A valine sits near the middle of the binding site on this CBM20 domain-containing protein from Gammaproteobacteria, where a loop gives way to a strand. In the starting design, an 85-residue minibinder, the first helix rested on this valine and the second hydrogen-bonded to its backbone. All structures and outcomes described here were computed, and none was measured experimentally.

Target sequence: MPASGRRAGSVVTVIVAKYDVGFGNSLYIRGEGAGLSWDTSVLMKNVENDVWVWTTNEMTEGMVSFKFLINDSTEHWSSGDNLSASAGETTTVSPSF

Starting binder: EEEEEEEEDEDEDDISERIALKIARILIDHVIELVDNGEADEETVENMISQLKNIGSEYGGDGASSLFKNFAFVLYDIASEIANR

Here is the predicted structure of the unmutated complex.
């Protein structure tokens, strides 16, 4: 049971990105919603050479809009339109760069 | 020559199950952190279980039963760590 406030009903949302960024490189996520920002990046957790994971509990409903960056470099944004993920789901994407 | 080493390490189902278990572990660890902080309720846990079932179904294919057994092992391991506190 929650200890304080109206934070009851938290769910964990998971975003999985499948992309091999190469040795020594890291994948970052930016976006809107769930505490993300288009101006600052969050480092994703590397679980395999080509699998990166980010989780959040800052989203109780709705969708987050996001894209990826290699090495937090604005010259290396993922291509295409913004991607989206729904609260409380595991969403797997394979970005292109 | 280079093709032999990379193509013969694991089959696709084994790799998929390993990745699914690692993703599941991260999800479970986050939920346990919320439990420890007093930020989780029954909906938090029920949602996690639903996600684990979807991961098992999506990545397991014909091996879904094996993947679910591995999820139970991970949950047991984490529960044991909490009990040791």
């Amino acid at each position: 049971m929650p200890a304080s406030g109206r934070r009851a009903g938290s769910v964990v949302t998971v975003i999985v990105a499948k992309y091999d960024v190469g040795f020594g490189n890291s994948l970052y996520i930016r976006g809107e919603g769930a505490g993300l920002s288009w101006d600052t990046s969050v480092l994703m957790k590397n679980v395999e050479n080509d699998v990166w994971v980010w989780t959040t509990n800052e989203m109780t409903e709705g969708m987050v809009s996001f894209k990826f960056l290699i090495n937090d470099s604005t010259e290396h944004w993922s291509s295409g339109d913004n991607l989206s993920a729904s609260a409380g789901e595991t969403t797997t994407v394979s970005p292109s760069f | 020559e280079e093709e032999e080493e990379e193509e013969e390490d694991e089959d696709e189902d084994d790799i998929s199950e390993r990745i699914a278990l690692k993703i599941a572990r991260i999800l479970i660890d986050h939920v346990i952190e919320l439990v420890d902080n007093g930020e989780a309720d029954e909906e938090t846990v029920e949602n996690m279980i639903s996600q684990l079932k979807n991961i098992g179904s999506e990545y397991g294919g014909d091996g879904a039963s094996s993947l679910f057994k591995n999820f139970a092992f991970v949950l047991y391991d984490i529960a044991s760590e909490i009990a040791n506190r």

That valine was target Val12. At each step, a script made swaps in the best design so far, against which the variant was then judged. Swapped residues belong to the binder, and their contact partners to the target.

## Step 1

Leu34Met/Gln51Asn replaced a leucine resting on target Asn57 and a glutamine hydrogen-bonded to Val12, Gly88 and Thr90. Predicted affinity increased, and both swaps were kept. Met34 additionally reached Ser10 and Val12, while Asn51 retained the bonds to Val12 and Thr90. A flexible hydrophobic chain and a shorter amide may have seated the helices better, though their contributions were not separated.

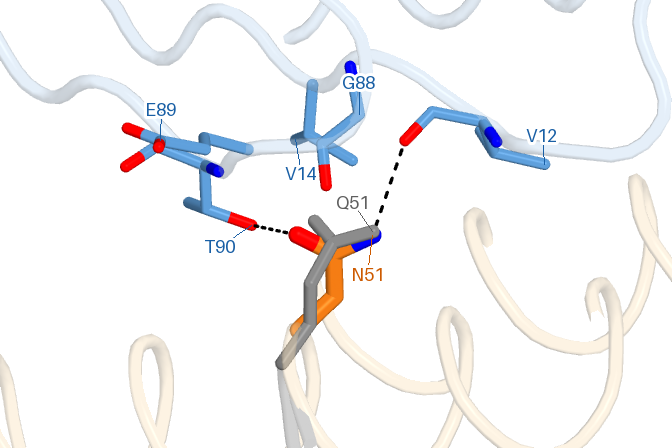
Gln51Asn near target Val12, Gly88 and Thr90, with the old side chain gray, the new orange and the target blue. Throughout, dashed lines are the polar contacts of just the one model drawn; the text goes by what most predictions agree on, which may be fewer bonds.

## Step 2

Leu27 lay against target Val12 and Glu39 hydrogen-bonded to Asn57 before Leu27Lys/Glu39Pro. Predicted affinity decreased sharply. The binder shifted, Pro39 made no lasting contact, and Lys27 bonded to Thr90 while lying on Val12 and Val14, probably a costly setting for a charge.

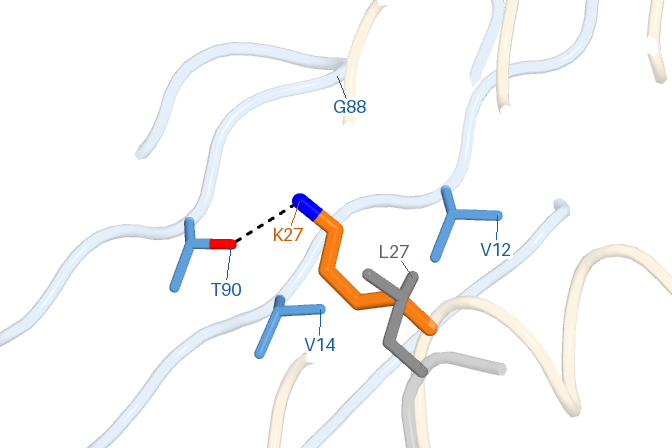
Leu27Lys beside target Val12, Val14 and Thr90.

## Step 3

Glu43Asp/Asn51Val altered the residues bonded to target Ser10 and to Val12 and Thr90, respectively. The variant was far inferior by the score. Asp43 lost contact, and Val51 only grazed the site, its side chain unable to hydrogen-bond to the exposed backbone.

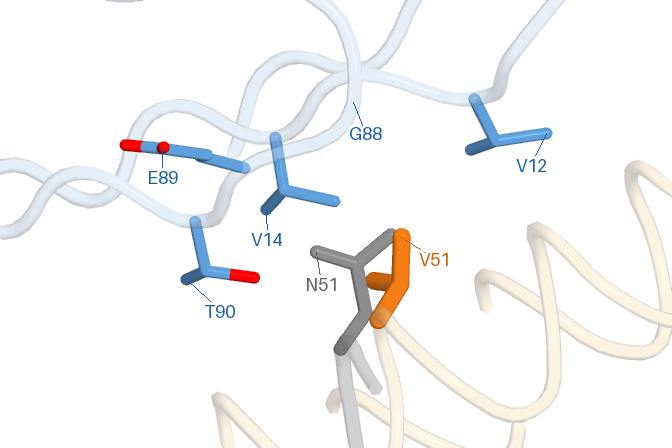
Asn51Val near target Val12, Gly88 and Thr90.

## Step 4

Arg18Lys/Asn54Gln exchanged an arginine paired with target Glu48 and an asparagine that brushed Thr90. Predicted affinity was essentially unchanged, and neither swap was retained. Lys18 preserved the salt bridge, while Gln54 packed against Glu89 and bonded to Thr90's backbone without evident benefit.

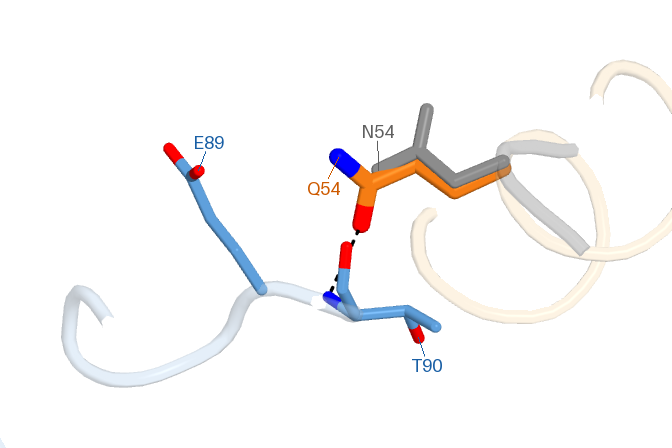
Asn54Gln beside target Glu89 and Thr90.

## Step 5

Ile15Arg/Asp36Arg changed two residues with no persistent target contact. This variant was superior by the score and was carried forward. Arg15 hydrogen-bonded to target Asn49 and formed a salt bridge with Asp50, plausibly exploiting an acidic turn. Arg36 stayed out of contact, although an effect through overall charge could not be excluded.

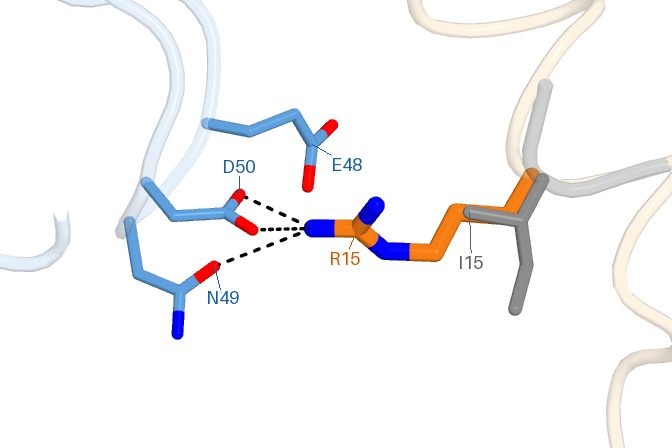
Ile15Arg beside target Glu48, Asn49 and Asp50.

## Step 6

In Glu4Asp/Glu7Gly/Asn54Arg/Tyr59Phe, the glutamates had been away from the interface, Asn54 had skimmed target Thr90, and Tyr59 had rested on Lys18. Predicted affinity increased, and all four swaps were adopted. Arg54 packed against Thr90, Phe59 covered both Val16 and Lys18, and binder Glu39 gained a salt bridge to Arg6. Better hydrophobic coverage may have helped, but no swap was isolated.

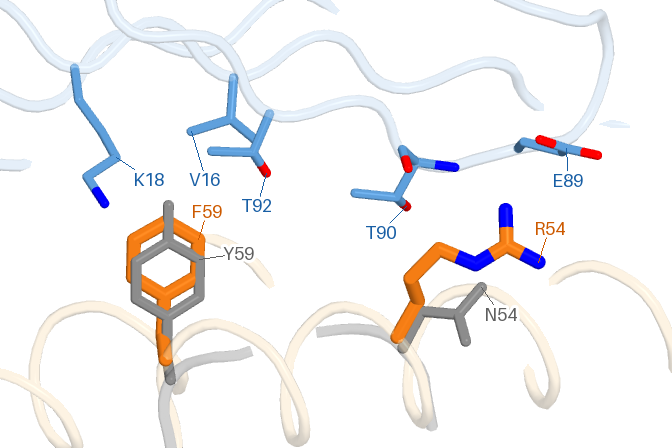
Tyr59Phe/Asn54Arg near target Val16, Lys18 and Thr90.

## Step 7

Ile23Met/Glu43Ile/Thr44His/Asn51Lys involved packing on target Val16 and Val53 (Ile23), bonds to Ser10 (Glu43, Thr44), and bonds to Val12, Gly88 and Thr90 (Asn51). A large decrease in predicted affinity followed. The binder could not be placed reliably, perhaps because several polar anchors changed together.

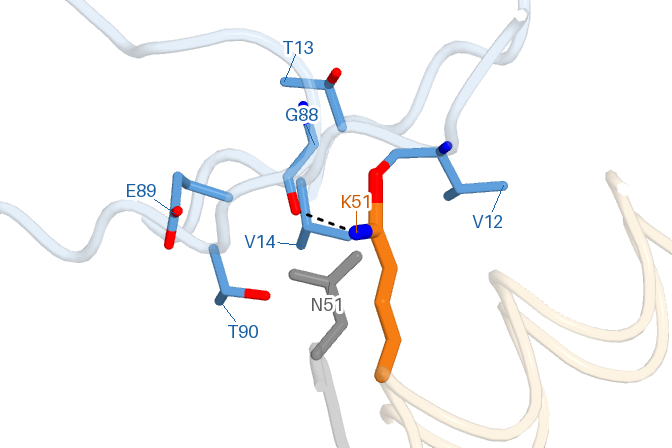
Asn51Lys with target Val12, Gly88 and Thr90.

## Step 8

Before Arg18Gln/Lys22Arg/Leu27Phe/Glu39Ile, the basic pair bound target Glu48, Leu27 touched Val12, and Glu39 engaged Arg6, Ala8 and Asn57. The result was inferior by the score. Arg22 kept the lysine's contacts and Phe27 added Val14, but Gln18 and Ile39 gave up their salt bridges, a likely cost.

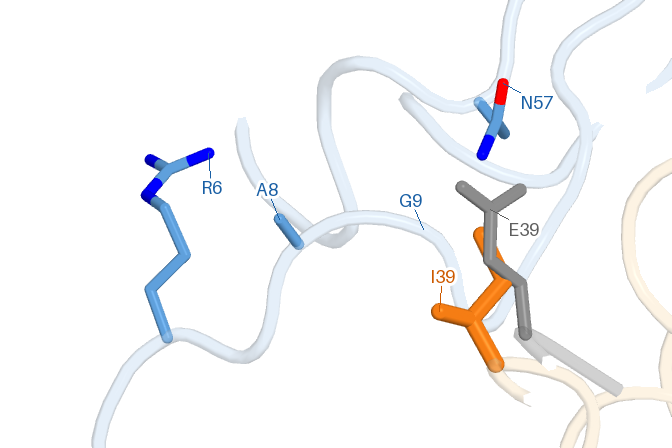
Glu39Ile near target Arg6, Ala8 and Asn57.

## Step 9

Arg18Phe/Glu39His replaced the partners of target Glu48 and Arg6. Predicted affinity decreased. Phe18 scarcely met the target and His39 kept only Ala8, again suggesting that these peripheral positions benefited from complementary charges.

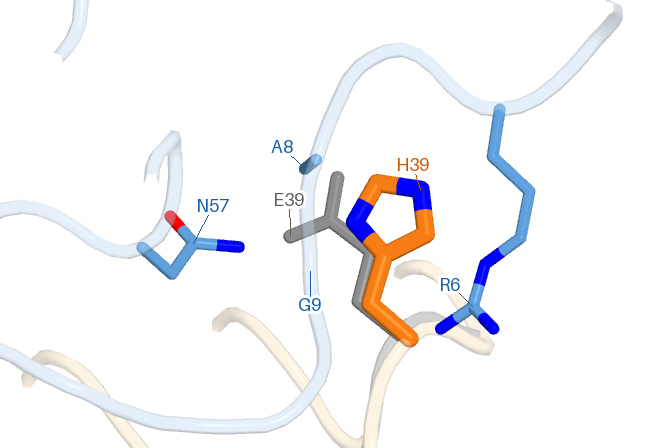
Glu39His near target Arg6, Ala8 and Asn57.

## Step 10

Ile26Met/Asp41Lys changed an isoleucine lying on target Lys45 and Val53 and an aspartate just touching Ser10. The variant was comparable by the score and was not kept. Met26 added Trp54 and Lys41 rested on Ser10, gains possibly offset by the loss of binder Glu39's salt bridge.

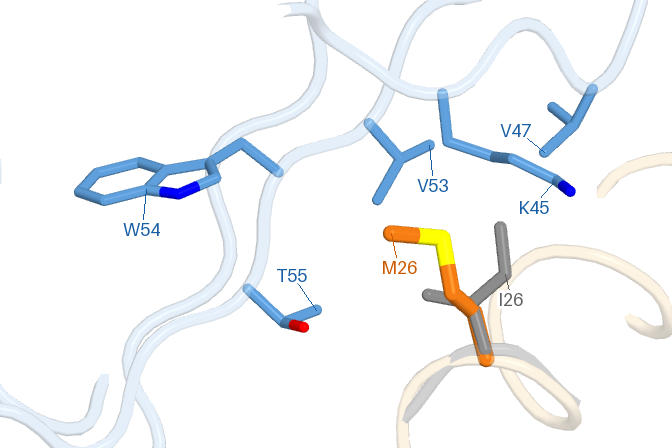
Ile26Met beside target Lys45, Val53 and Trp54.

## Step 11

Ile26Leu/His30Asn/Arg54His/Glu58Lys affected contacts with target Lys45 and Val53 (Ile26), Val12 and Thr55 through Asn57 (His30), Thr90 (Arg54), and Lys18 and Thr92 (Glu58). Predicted affinity decreased greatly. Leu26 packed as before, but Asn30 held only Val12 and Thr55, His54 disengaged, and Lys58 lost the salt bridge. The smaller side chain at 30 and the reversed charge at 58 were both plausible causes.

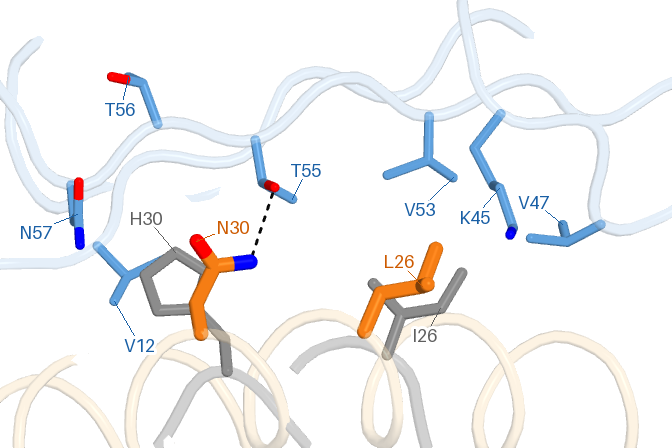
His30Asn/Ile26Leu near target Val12, Val53, Thr55 and Asn57.

## Step 12

Val31 lay at the fringe of target Val12, and Phe59 on Val16 and Lys18, before Val31Met/Phe59Gln. By the score, the variant was much inferior. Met31 found no stable partner, and Gln59 traded packing for hydrogen bonds to Lys18 and Thr92. Binder His30 and Glu39 also lost contacts, so the larger residue at 31 may have disturbed its surroundings.

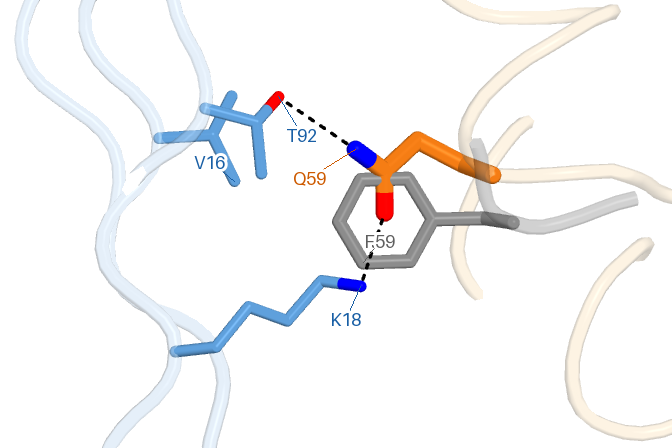
Phe59Gln beside target Val16, Lys18 and Thr92.

## Step 13

Val31Lys/Asp41Asn changed residues in marginal contact with target Val12 and Ser10, respectively. Predicted affinity decreased steeply. Asn41 remained marginal, whereas Lys31 lay on Val12, and binder Asn51 lost its bond to Thr90's backbone. A long, charged side chain probably fitted poorly beside the valine.

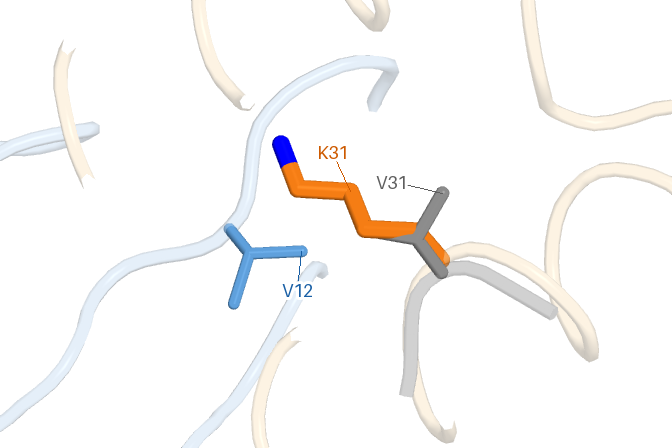
Val31Lys beside target Val12.

## Step 14

Met34Arg/Asn47Thr replaced the methionine spanning target Ser10, Val12 and Asn57 and an asparagine bonded to the Val12 and Gly88 backbone. The pair proved far inferior by the score. Arg34 bonded to Ser10 but left Val12, and Thr47 packed without the backbone bonds. Either loss could have loosened the central grip.

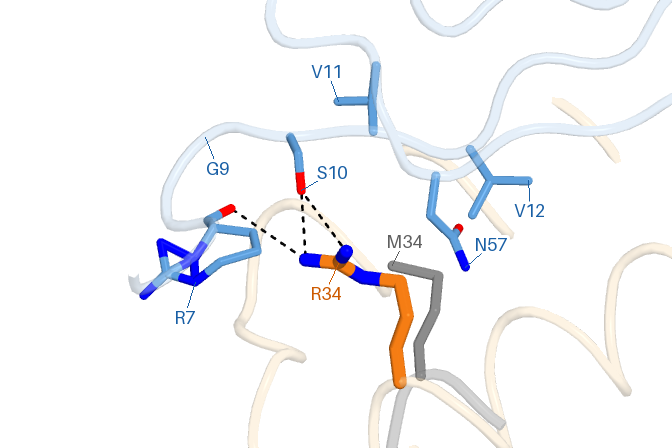
Met34Arg near target Ser10, Val12 and Asn57.

## Step 15

Asn51His/Phe59Thr altered the link to target Val12, Gly88 and Thr90 and the ring over Val16 and Lys18. Predicted affinity held roughly level, and the variant was set aside. His51 still hydrogen-bonded to those residues and added packing, including on Val14, while Thr59 lost contact. Either the effects cancelled or the ring at 59 was dispensable.

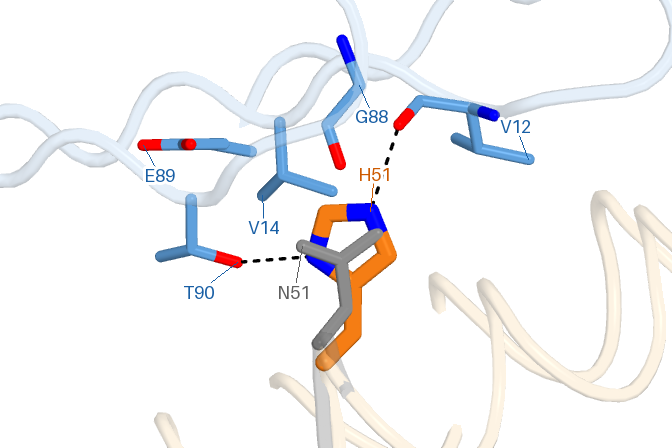
Asn51His near target Val12, Val14, Gly88 and Thr90.

## Step 16

Arg18Glu/Ile26Ser/Leu27Arg/Arg54Lys changed the partners of target Glu48, Lys45 and Val53, Val12, and Thr90, respectively. Predicted affinity decreased drastically, and no dependable binding mode emerged. An acid facing Glu48 and polar residues over the valines were likely liabilities.

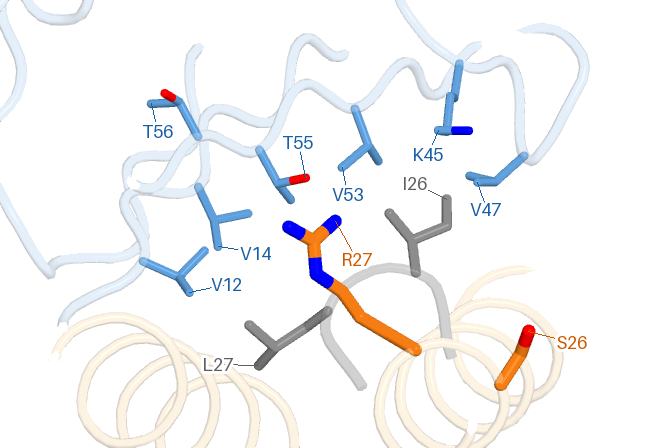
Leu27Arg/Ile26Ser, overlaid on the earlier design's pose, near target Val12, Val14 and Val53.

## Step 17

Glu39Arg/Phe59Leu replaced the glutamate bound to target Arg6 and Asn57 and the phenylalanine on Val16 and Lys18. This design was inferior by the score. Arg39 bonded to Asn57 and paired with the target's Glu58, while Leu59 kept only Val16. The new salt bridge apparently did not compensate for the lost contacts.

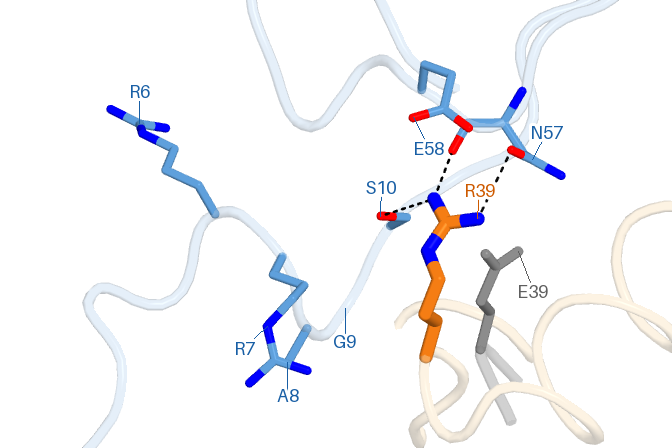
Glu39Arg near target Arg6, Asn57 and Glu58.

## Step 18

Leu27Phe/Glu39Lys/Glu43Ile/Phe59Tyr involved residues contacting, in order, target Val12, Arg6, Ser10 and Val16, among others. Predicted affinity decreased substantially. Phe27 added Val14, but Lys39 and Tyr59 made only glancing contacts and Ile43 none. Binder Met34 and Thr44 also lost contacts with Ser10, suggesting a weakened hold on that loop.

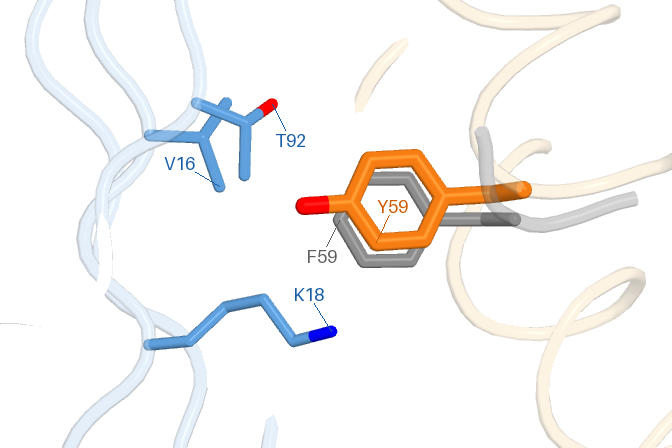
Phe59Tyr near target Val16, Lys18 and Thr92.

## Step 19

Ile26Gln/His30Ser/Asn51Met/Ile55His changed the packing on target Lys45 and Val53, the bonds to Thr55 and Asn57, the link to Val12, Gly88 and Thr90, and a faint contact with Thr90. The variant was far inferior by the score, and its placement was uncertain. Removing anchors from both helices may explain this.

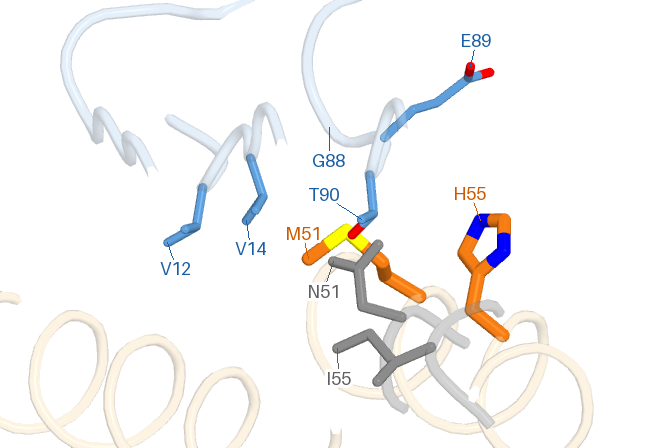
Asn51Met/Ile55His with target Val12, Gly88 and Thr90.

## What the target favored

The best design came from step 6 and carried Glu4Asp/Glu7Gly/Ile15Arg/Leu34Met/Asp36Arg/Gln51Asn/Asn54Arg/Tyr59Phe. It was far superior to the start by the score, with a confidently modelled interface.

Final binder: EEEDEEGEDEDEDDRSERIALKIARILIDHVIEMVRNGEADEETVENMISNLKRIGSEFGGDGASSLFKNFAFVLYDIASEIANR

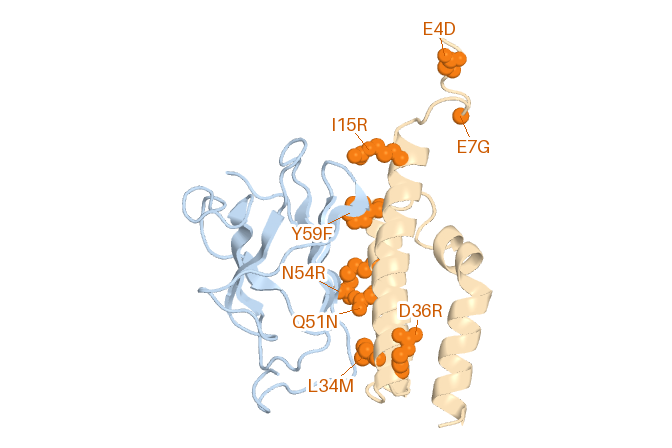
The final complex, with the target pale blue, the binder pale orange and side chains differing from the start as orange spheres.

Although swaps were never tested singly, the predictions favored hydrophobic binder residues at 19, 23, 26, 27 and 34 over the target's valine-rich face, with histidine at 30 bonding to Thr55 and Asn57. They favored hydrogen-bonding side chains at binder 43 and 44 for target Ser10, and at 47 and 51 for the backbone around Val12 and Gly88, where Asn51 or possibly His51 served. Phe59 suited target Val16 and Lys18 but was not shown to be essential.

At the rim, the predictions favored basic binder residues at 15, 18 and 22 facing target Glu48 and Asp50, and glutamates at 39 and 58 facing Arg6 and Lys18. They argued against charges beside target Val12, residues larger than valine at binder 31, side chains unable to hydrogen-bond at 51, and removal or reversal of the rim's paired charges.